# Side-chain changes in a nanobody against an anti-sigma factor antagonist

The binder covers a mostly helical surface of an anti-sigma factor antagonist from Oscillatoriales, where hydrophobic side chains lie among small polar and positively charged ones. All structures and binding effects described here are model predictions, not experimental findings.

Target sequence: MKTVDIKKHIILTPHHRLDLVGANAIKEQFLSLIEKEANLWIIDMANVEFIDSSGLSALVIGLKTARDHGYSLVICNLNPTVKLTFEITQLDRVFQIFNNLDEVFSDFD

Starting nanobody (VHH): QVQLVESGGGLVQAGGSLRLSCAASGSISNAVLMGWYRQAPGKQRELVAAILLDDFLFYADSVKGRFTLSRDNAKNTVYLQMNSLKPEDTAVYYCNVLLAGSYWGQGTQVTVSS

The two are predicted to dock like this:
């Protein structure tokens, strides 16, 4: 596994629901990040109470977009309900997931 | 409603190859994930390989370089080519498709003898 030198990070903080509306909003944010020279995208899920297949699809799109540009995408602060959704789908094995922001920075600092 | 039919499992000696097939009864073009999981006796089910959003491939570290995932869109079928098989690959292999809900096949046994 190759590590990428982290030059700059951006933290996205989706709110409340990653349903169809939330999914569309975060996808637009991913597109805006492509040209910003931040090679670590952190999705802080602390305020996300609900996620469905639209939201999961949006996060996979973000992961693919980041990888296509040589960037990293990580997720942190999953509450128990959302964490269960990742475990049931086993997307927790696809994404890098941290308990909190401090662990992300420890791993990438 | 999507039904998944797995085939291609069997008994093979270490170093051998098998190709698993998973045929879907309906369109899977909108799937978040299409892939293969495996479960060995007494172990948790683990994701082995998946196609995400049509063309983003994921492989577990334990199978990278040995397993190849592919699809035939005309047949709504996903394949797992398993080369250089090891006894540790012995498991029931399940096909999974994630759409609005999660759909699973019945499982196909792969046994790799030393």
């Amino acid at each position: 596994m190759k590590t990428v030198d982290i030059k700059k990070h951006i933290i996205l903080t989706p709110h409340h629901r990653l349903d169809l509306v939330g999914a569309n909003a975060i996808k637009e944010q991913f597109l805006s990040l492509i040209e910003k020279e931040a090679n670590l995208w952190i999705i802080d899920m602390a305020n996300v109470e609900f996620i469905d297949s639209s939201g999961l699809s949006a996060l996979v799109i973000g992961l693919k977009t980041a990888r296509d540009h040589g960037y990293s995408l990580v997720i942190c602060n999953l509450n128990p309900t959302v964490k269960l959704t990742f475990e049931i789908t086993q997307l927790d094995r696809v994404f890098q997931i941290f308990n909190n922001l401090d662990e992300v920075f420890s791993d990438f600092d | 409603q999507v039904q998944l039919v797995e085939s291609g499992g069997g008994l093979v000696q270490a170093g051998g190859s098998l190709r698993l097939s998973c045929a879907a009864s309906g369109s899977i073009s909108n799937a978040v994930l299409m892939g293969w999981y495996r479960q060995a006796p007494g172990k948790q089910r683990e994701l082995v390989a998946a196609i995400l959003l049509d063309d983003f491939l994921f492989y577990a570290d334990s199978v990278k370089g040995r397993f190849t995932l592919s699809r035939d869109n005309a047949k709504n079928t996903v394949y797992l080519q398993m080369n250089s098989l090891k006894p540790e690959d012995t498991a029931v292999y399940y096909c999974n498709v994630l759409l609005a809900g999660s759909y699973w096949g019945q499982g196909t046994q792969v046994t790799v003898s030393s």

Residues are numbered sequentially along each chain, without an antibody numbering scheme. Every change is made in the binder, and each design is compared with its parent, the best design up to that point. The first parent is the starting nanobody.

## 1. L52Y and L98N

Leu52 in CDR2 packs against target Val60, and Leu98 in CDR3 against target Thr89. The binder with L52Y and L98N is predicted to be a much weaker hit than the parent. No reliable pose emerges, so its contacts are unknown. A bulky ring and a polar amide may both be poor substitutes for leucine, but their effects cannot be separated.

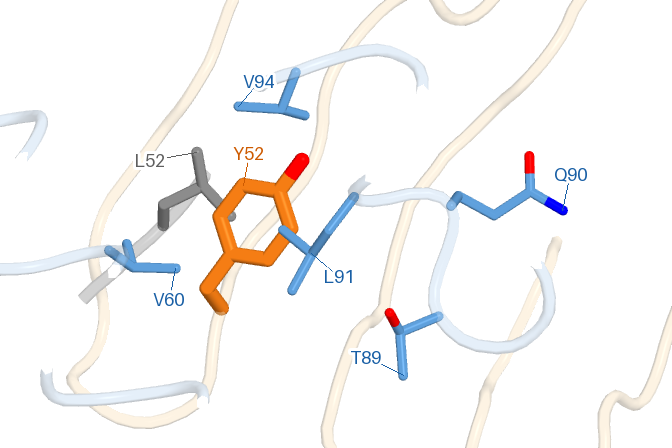
L52Y near target Val60, Leu91 and Val94, with the old side chain in gray, the new one in orange and target residues in blue. Throughout, dashed lines are the polar contacts of just the one model drawn; the text goes by what most predictions agree on, which may be fewer bonds.

## 2. L52T and F56R

Leu52 again changes, now together with CDR2 Phe56, which lies against target Leu63, Lys64 and Arg67. It would seem that L52T and F56R leave predicted affinity far lower. The complex cannot be modelled with confidence. Threonine offers less hydrophobic surface, and arginine may be repelled by the positive charges nearby.

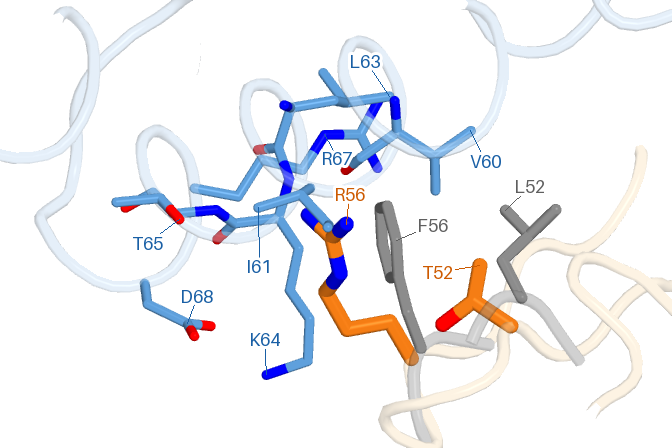
F56R and L52T laid onto the parent's pose, with target Val60, Leu63, Lys64 and Arg67.

## 3. L52I

Leu52, the contact with target Val60, is replaced by its isomer. Predicted binding with L52I worsens, and the pose is uncertain. Since size and hydrophobicity are conserved, shape probably matters: isoleucine branches next to the backbone and may fit less well.

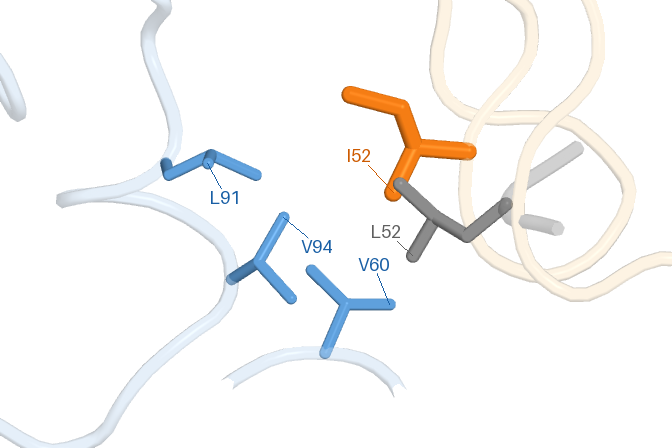
L52I with target Val60, Leu91 and Val94.

## 4. L53T and D54L

In CDR2, Leu53 rests on target Val60 and Ile61, while Asp54 has no consistent partner. Once L53T and D54L are introduced, the nanobody is predicted to become a much tighter binder, and this design becomes the parent.

Thr53 keeps both packing partners and adds a hydrogen bond to target Ser57. Leu54 packs against target Ile61 and Lys64, whose long aliphatic stem can support a hydrophobic neighbour. These gains apparently outweigh the lost packing of binder Tyr37 on target Gln90 and of binder Leu52 on target Val60. Neither change can be credited alone.

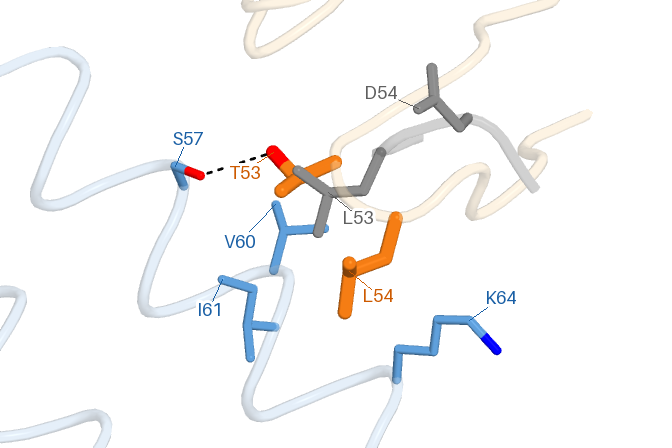
L53T and D54L with target Ser57, Val60, Ile61 and Lys64.

## 5. S102M

Ser102 in CDR3 makes no lasting contact with the target. S102M strengthens modelled binding and is carried forward. The methionine reaches target Thr89, and binder Tyr37 packs on target Gln90 again. A long, flexible, nonpolar side chain probably covers surface that serine is too short to reach.

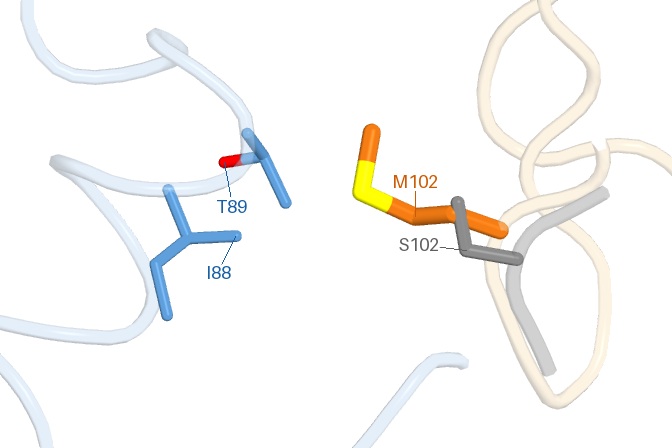
S102M with target Ile88 and Thr89.

## 6. L54I and F56I

Leu54 contacts target Ile61 and Lys64, and Phe56 now spans target Val60, Leu63, Lys64 and Arg67. The L54I/F56I variant is predicted to be a far weaker binder than the parent. Ile54 keeps the same partners, but Ile56 loses target Leu63 and Arg67. Shorter reach at 56 may contribute, as may branching near the backbone at either position.

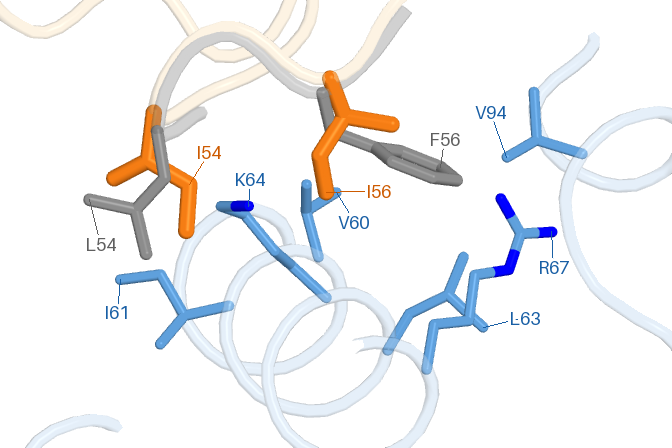
F56I and L54I with target Val60, Ile61, Leu63, Lys64 and Arg67.

## 7. L98S

Leu98 supplies CDR3 packing against target Thr89. The binder with L98S is a much weaker predicted hit than the parent. Serine only grazes that threonine, and binder Phe58 loses target Arg93, although binder Leu52 regains target Val60. This isolated change suggests that position 98 needs nonpolar bulk.

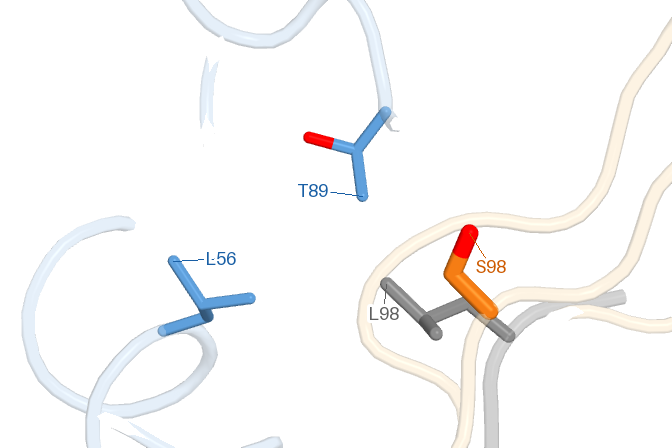
L98S with target Leu56 and Thr89.

## 8. F56Y and F58H

Phe56 covers target Val60, Leu63, Lys64 and Arg67, while Phe58, also in CDR2, packs on target Arg93 and Val94. F56Y and F58H would seem to leave computed affinity much lower. Tyr56 gains a hydrogen bond to target Arg67 but loses Val60, and His58 retains only target Val94. The added polar contact apparently cannot repay the lost packing.

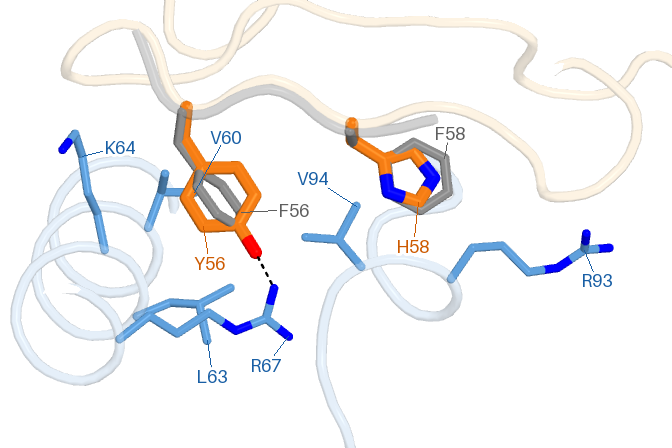
F56Y and F58H with target Val60, Leu63, Lys64, Arg67, Arg93 and Val94.

## 9. L33I and A100L

Leu33 in CDR1 only brushes target Leu91, as Ala100 in CDR3 does target Ser53. Modelled binding with L33I and A100L worsens. Ile33 packs on target Thr89 and Leu91, binder Leu52 also reaches that leucine, and Leu100 stays marginal. These contacts do not explain the decline.

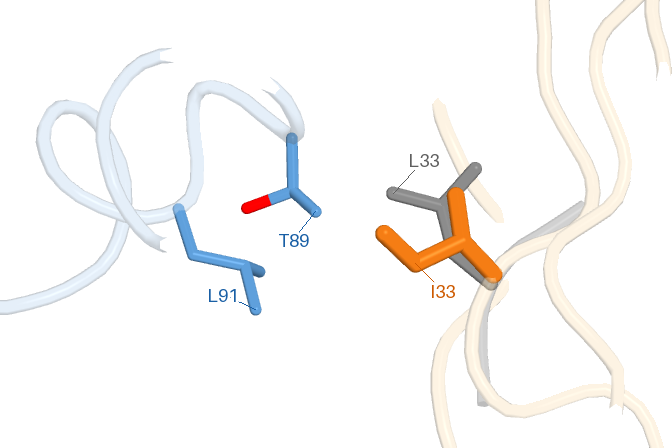
L33I with target Thr89 and Leu91.

## 10. V32I and L99V

Val32 in CDR1 sits against target Ser53, Leu56 and Ser57, and Leu99 in CDR3 makes a backbone hydrogen bond to target Ser53. Once V32I and L99V are introduced, the nanobody becomes a weaker binder in the model. Ile32 loses target Leu56 and Val99 loses the hydrogen bond, though binder Leu52 regains target Val60. Even conservative changes may unsettle the fit at this end of the site.

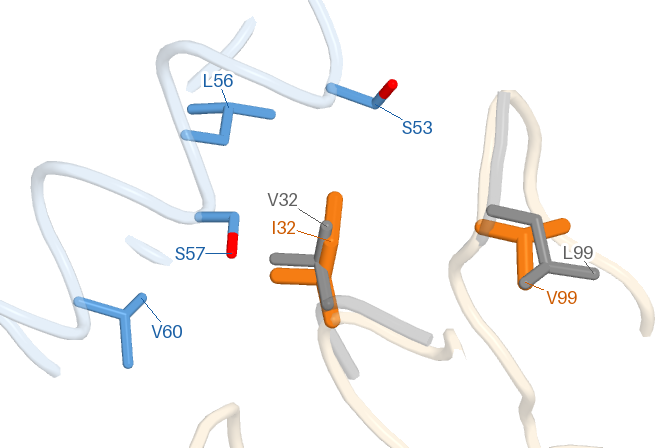
V32I and L99V with target Ser53, Leu56, Ser57 and Val60.

## 11. F56Q and A100Q

Phe56 packs along the target helix from Val60 to Arg67, whereas Ala100 has only a glancing contact with target Ser53. F56Q and A100Q greatly weaken predicted binding, and no dependable pose is found. Losing hydrophobic surface at 56 is a plausible cause, but Gln100 may also contribute.

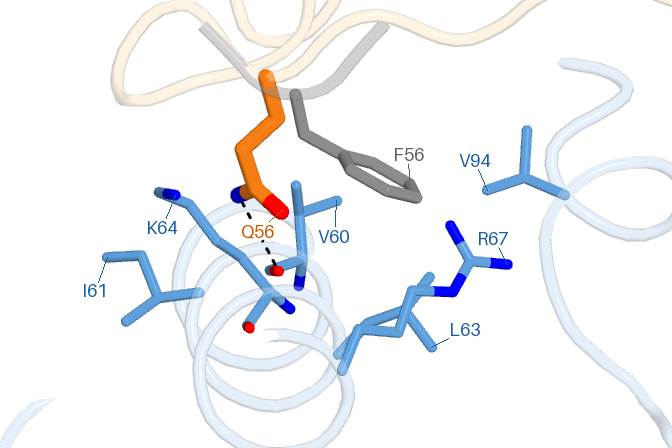
F56Q with target Val60, Leu63, Lys64 and Arg67.

## 12. F56D and L99V

These changes replace the ring lying on target Val60, Leu63, Lys64 and Arg67, and the residue whose backbone bonds to target Ser53. The F56D/L99V variant is expected to bind far more weakly than the parent.

Asp56 forms a salt bridge with target Arg67 but gives up the other partners. The pose shifts: the Val99 backbone bonds to target Ser57, and binder Val32 leaves target Ser53 and Leu56 for Ile61. An exposed charge pair probably does not replace the buried surface.

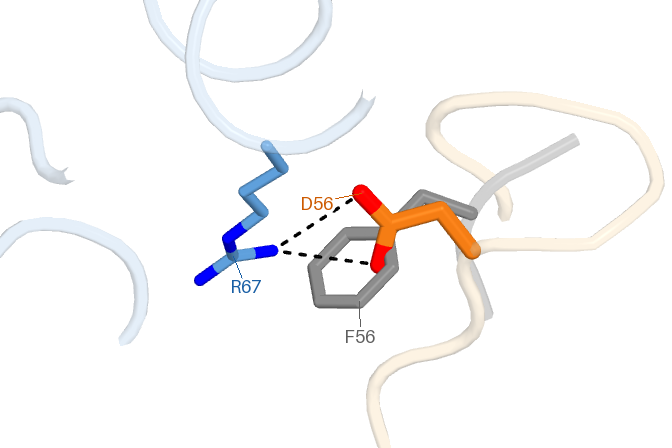
F56D with target Arg67, the parent being laid onto the new pose.

## 13. L33M and F56L

Leu33 lies at the edge of contact with target Leu91, and Phe56 packs on target Val60, Leu63, Lys64 and Arg67. The binder with L33M and F56L is predicted to be a stronger hit and becomes the parent.

Leu56 gives up target Arg67 but keeps the other partners, and binder Leu52 returns to target Val60. Met33 touches target Thr89 and Leu91 only lightly. The share of each change is unknown, but neither an aromatic ring at 56 nor its contact with the arginine appears essential.

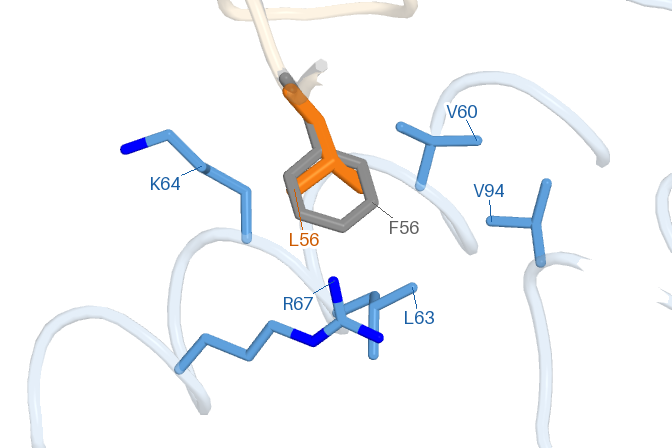
F56L with target Val60, Leu63, Lys64 and Arg67.

## 14. L52W and T53Y

Leu52 now contacts target Val60 and Val94, while Thr53 bonds to target Ser57 and packs on Val60 and Ile61. It would seem that L52W and T53Y leave predicted affinity far lower. The model settles on no trustworthy pose. Adjacent large rings may crowd the helix, and the threonine hydroxyl is removed.

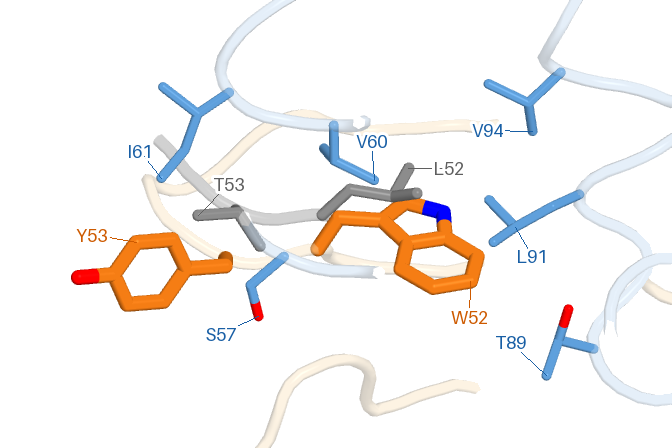
L52W and T53Y with target Ser57, Val60, Ile61 and Val94.

## 15. L54V and L99Y

Leu54 packs on target Ile61 and Lys64, and Leu99 is now only in light contact with target Ser53. Computed binding with L54V and L99Y worsens sharply. Val54, probably too short, has no stable partner. The pose shifts, with the Tyr99 backbone bonding to target Ser57 and binder Val32 moving from target Ser53 and Leu56 to Val60 and Ile61. Either change could drive this movement.

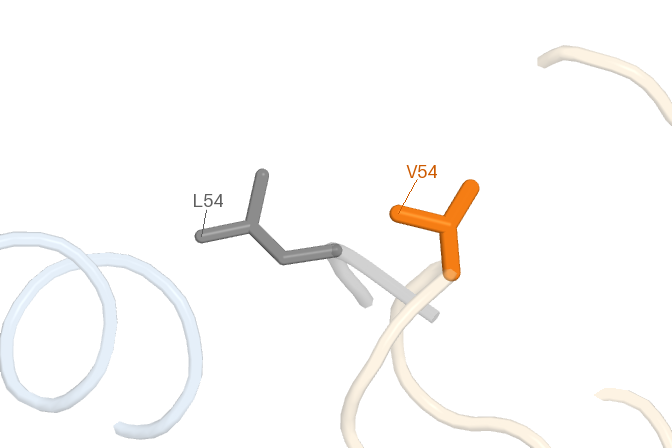
L54V, with the parent laid onto the new pose and no target residue close enough to be drawn.

## 16. F58P

Phe58 rests against target Arg93 and Val94. Once F58P is introduced, the nanobody is predicted to become a much weaker binder. Proline loses the valine and scarcely reaches the arginine. The binder shifts, displacing its Val32 and breaking the backbone hydrogen bond between its framework Arg45 and target Gln90. Both the missing ring and proline's constraint on the backbone are likely causes.

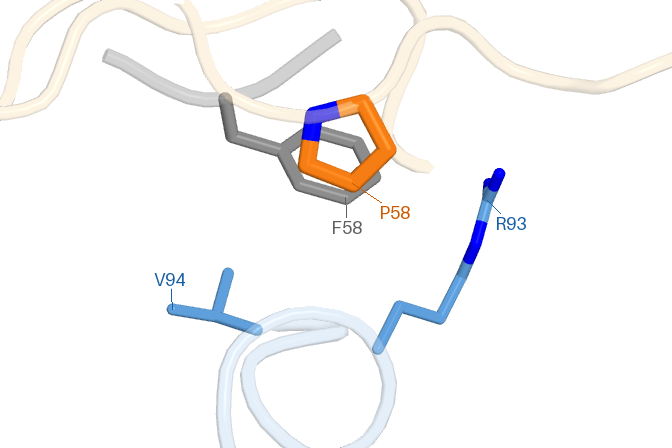
F58P with target Arg93 and Val94.

## 17. L56I and F58T

Leu56 of the binder covers target Val60, Leu63 and Lys64, and Phe58 covers target Arg93 and Val94. L56I and F58T greatly weaken modelled binding, leaving the pose unresolved. Both new side chains branch near the backbone and may fall short of these surfaces, consistent with designs 6 and 16.

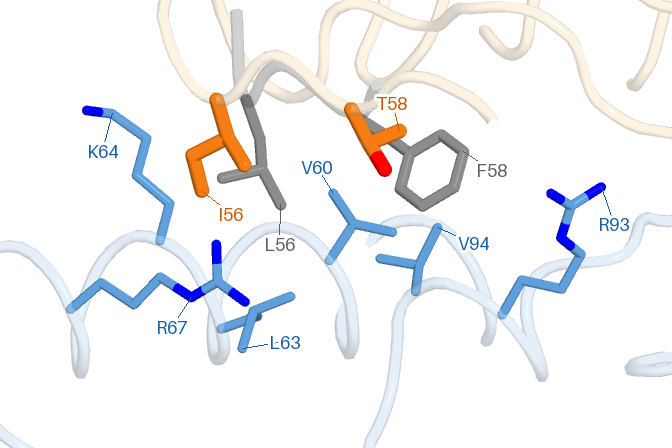
L56I and F58T with target Val60, Leu63, Lys64, Arg93 and Val94.

## 18. L52I and L99E

Leu52 bridges target Val60 and Val94, and Leu99 skims target Ser53. The L52I/L99E variant is a far weaker predicted binder than the parent. Ile52 loses target Val94, in keeping with the poorer fit inferred in design 3. In a shifted pose, the Glu99 backbone bonds to target Ser57, while binder Val32 loses target Ser53 and Leu56 and binder Arg45 loses its bond to target Gln90. The glutamate's own effect is not isolated.

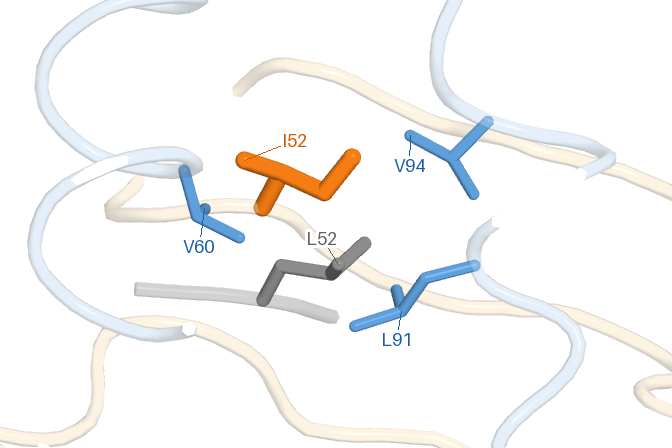
L52I with target Val60, Leu91 and Val94.

## 19. L54P and L56E

Binder Leu54 and Leu56 flank target Lys64, the former also touching target Ile61 and the latter Val60 and Leu63. The binder with L54P and L56E is predicted to be a much weaker hit than the parent. Pro54 retains only a faint contact with the lysine. Glu56 packs on it and forms a salt bridge with target Arg67, but loses the valine and leucine, and the pose shifts. As in design 12, charge pairing seems a poor exchange for hydrophobic packing, although proline may also distort the loop.

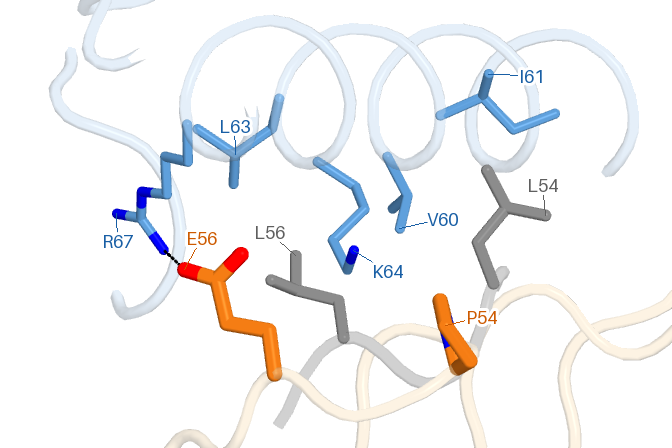
L56E and L54P with target Val60, Ile61, Leu63, Lys64 and Arg67.

## The best design

Design 13 is the best overall, carrying L33M, L53T, D54L, F56L and S102M. It is predicted to bind far better than the starting nanobody, and its interface is modelled with confidence.

Final sequence: QVQLVESGGGLVQAGGSLRLSCAASGSISNAVMMGWYRQAPGKQRELVAAILTLDLLFYADSVKGRFTLSRDNAKNTVYLQMNSLKPEDTAVYYCNVLLAGMYWGQGTQVTVSS

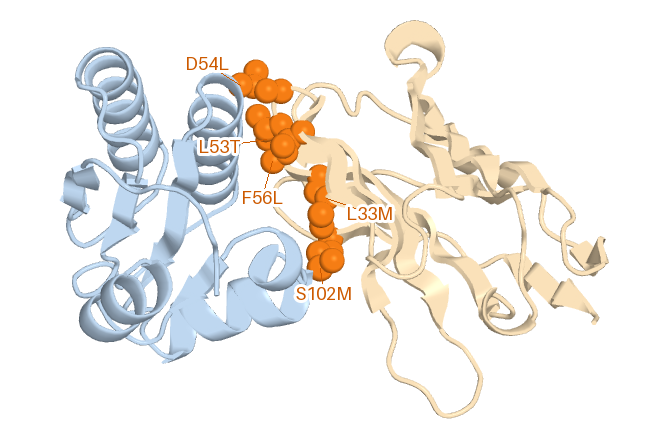
The final complex, with the target in pale blue, the binder in pale orange and side chains that differ from the start as orange spheres.

## What the target wants from a binder

The predictions favor a largely hydrophobic CDR2 along the target helix bearing Val60, Ile61, Leu63 and Lys64. Leucine is the preferred residue among those tried at binder positions 52, 54 and 56, with threonine at 53 combining packing and a hydrogen bond to target Ser57. Phenylalanine at 58 covers target Arg93 and Val94. The preferences at 53, 54 and 56 rest on paired changes.

In CDR3, the predictions favor long nonpolar side chains: Leu98 on target Thr89, and Met102 on target Ile88 and Thr89. In CDR1, Val32 fits against target Ser53, Leu56 and Ser57. The unchanged framework completes the modelled interface: Tyr37 bonds to the backbone of target Thr89, Arg45 and Leu47 make backbone hydrogen bonds with target Gln90, and Glu46 forms a salt bridge with target Arg93.

The predictions disfavor isoleucine at 52, serine at 98 and proline at 58, each tested alone. Paired changes also argue against large rings at 52 and 53, shorter or beta-branched residues at 54 and 56, polar residues at 56 and 58, and replacing Leu99. Above all, they favor keeping close-fitting hydrophobic contacts over trading them for a hydrogen bond or salt bridge to target Arg67.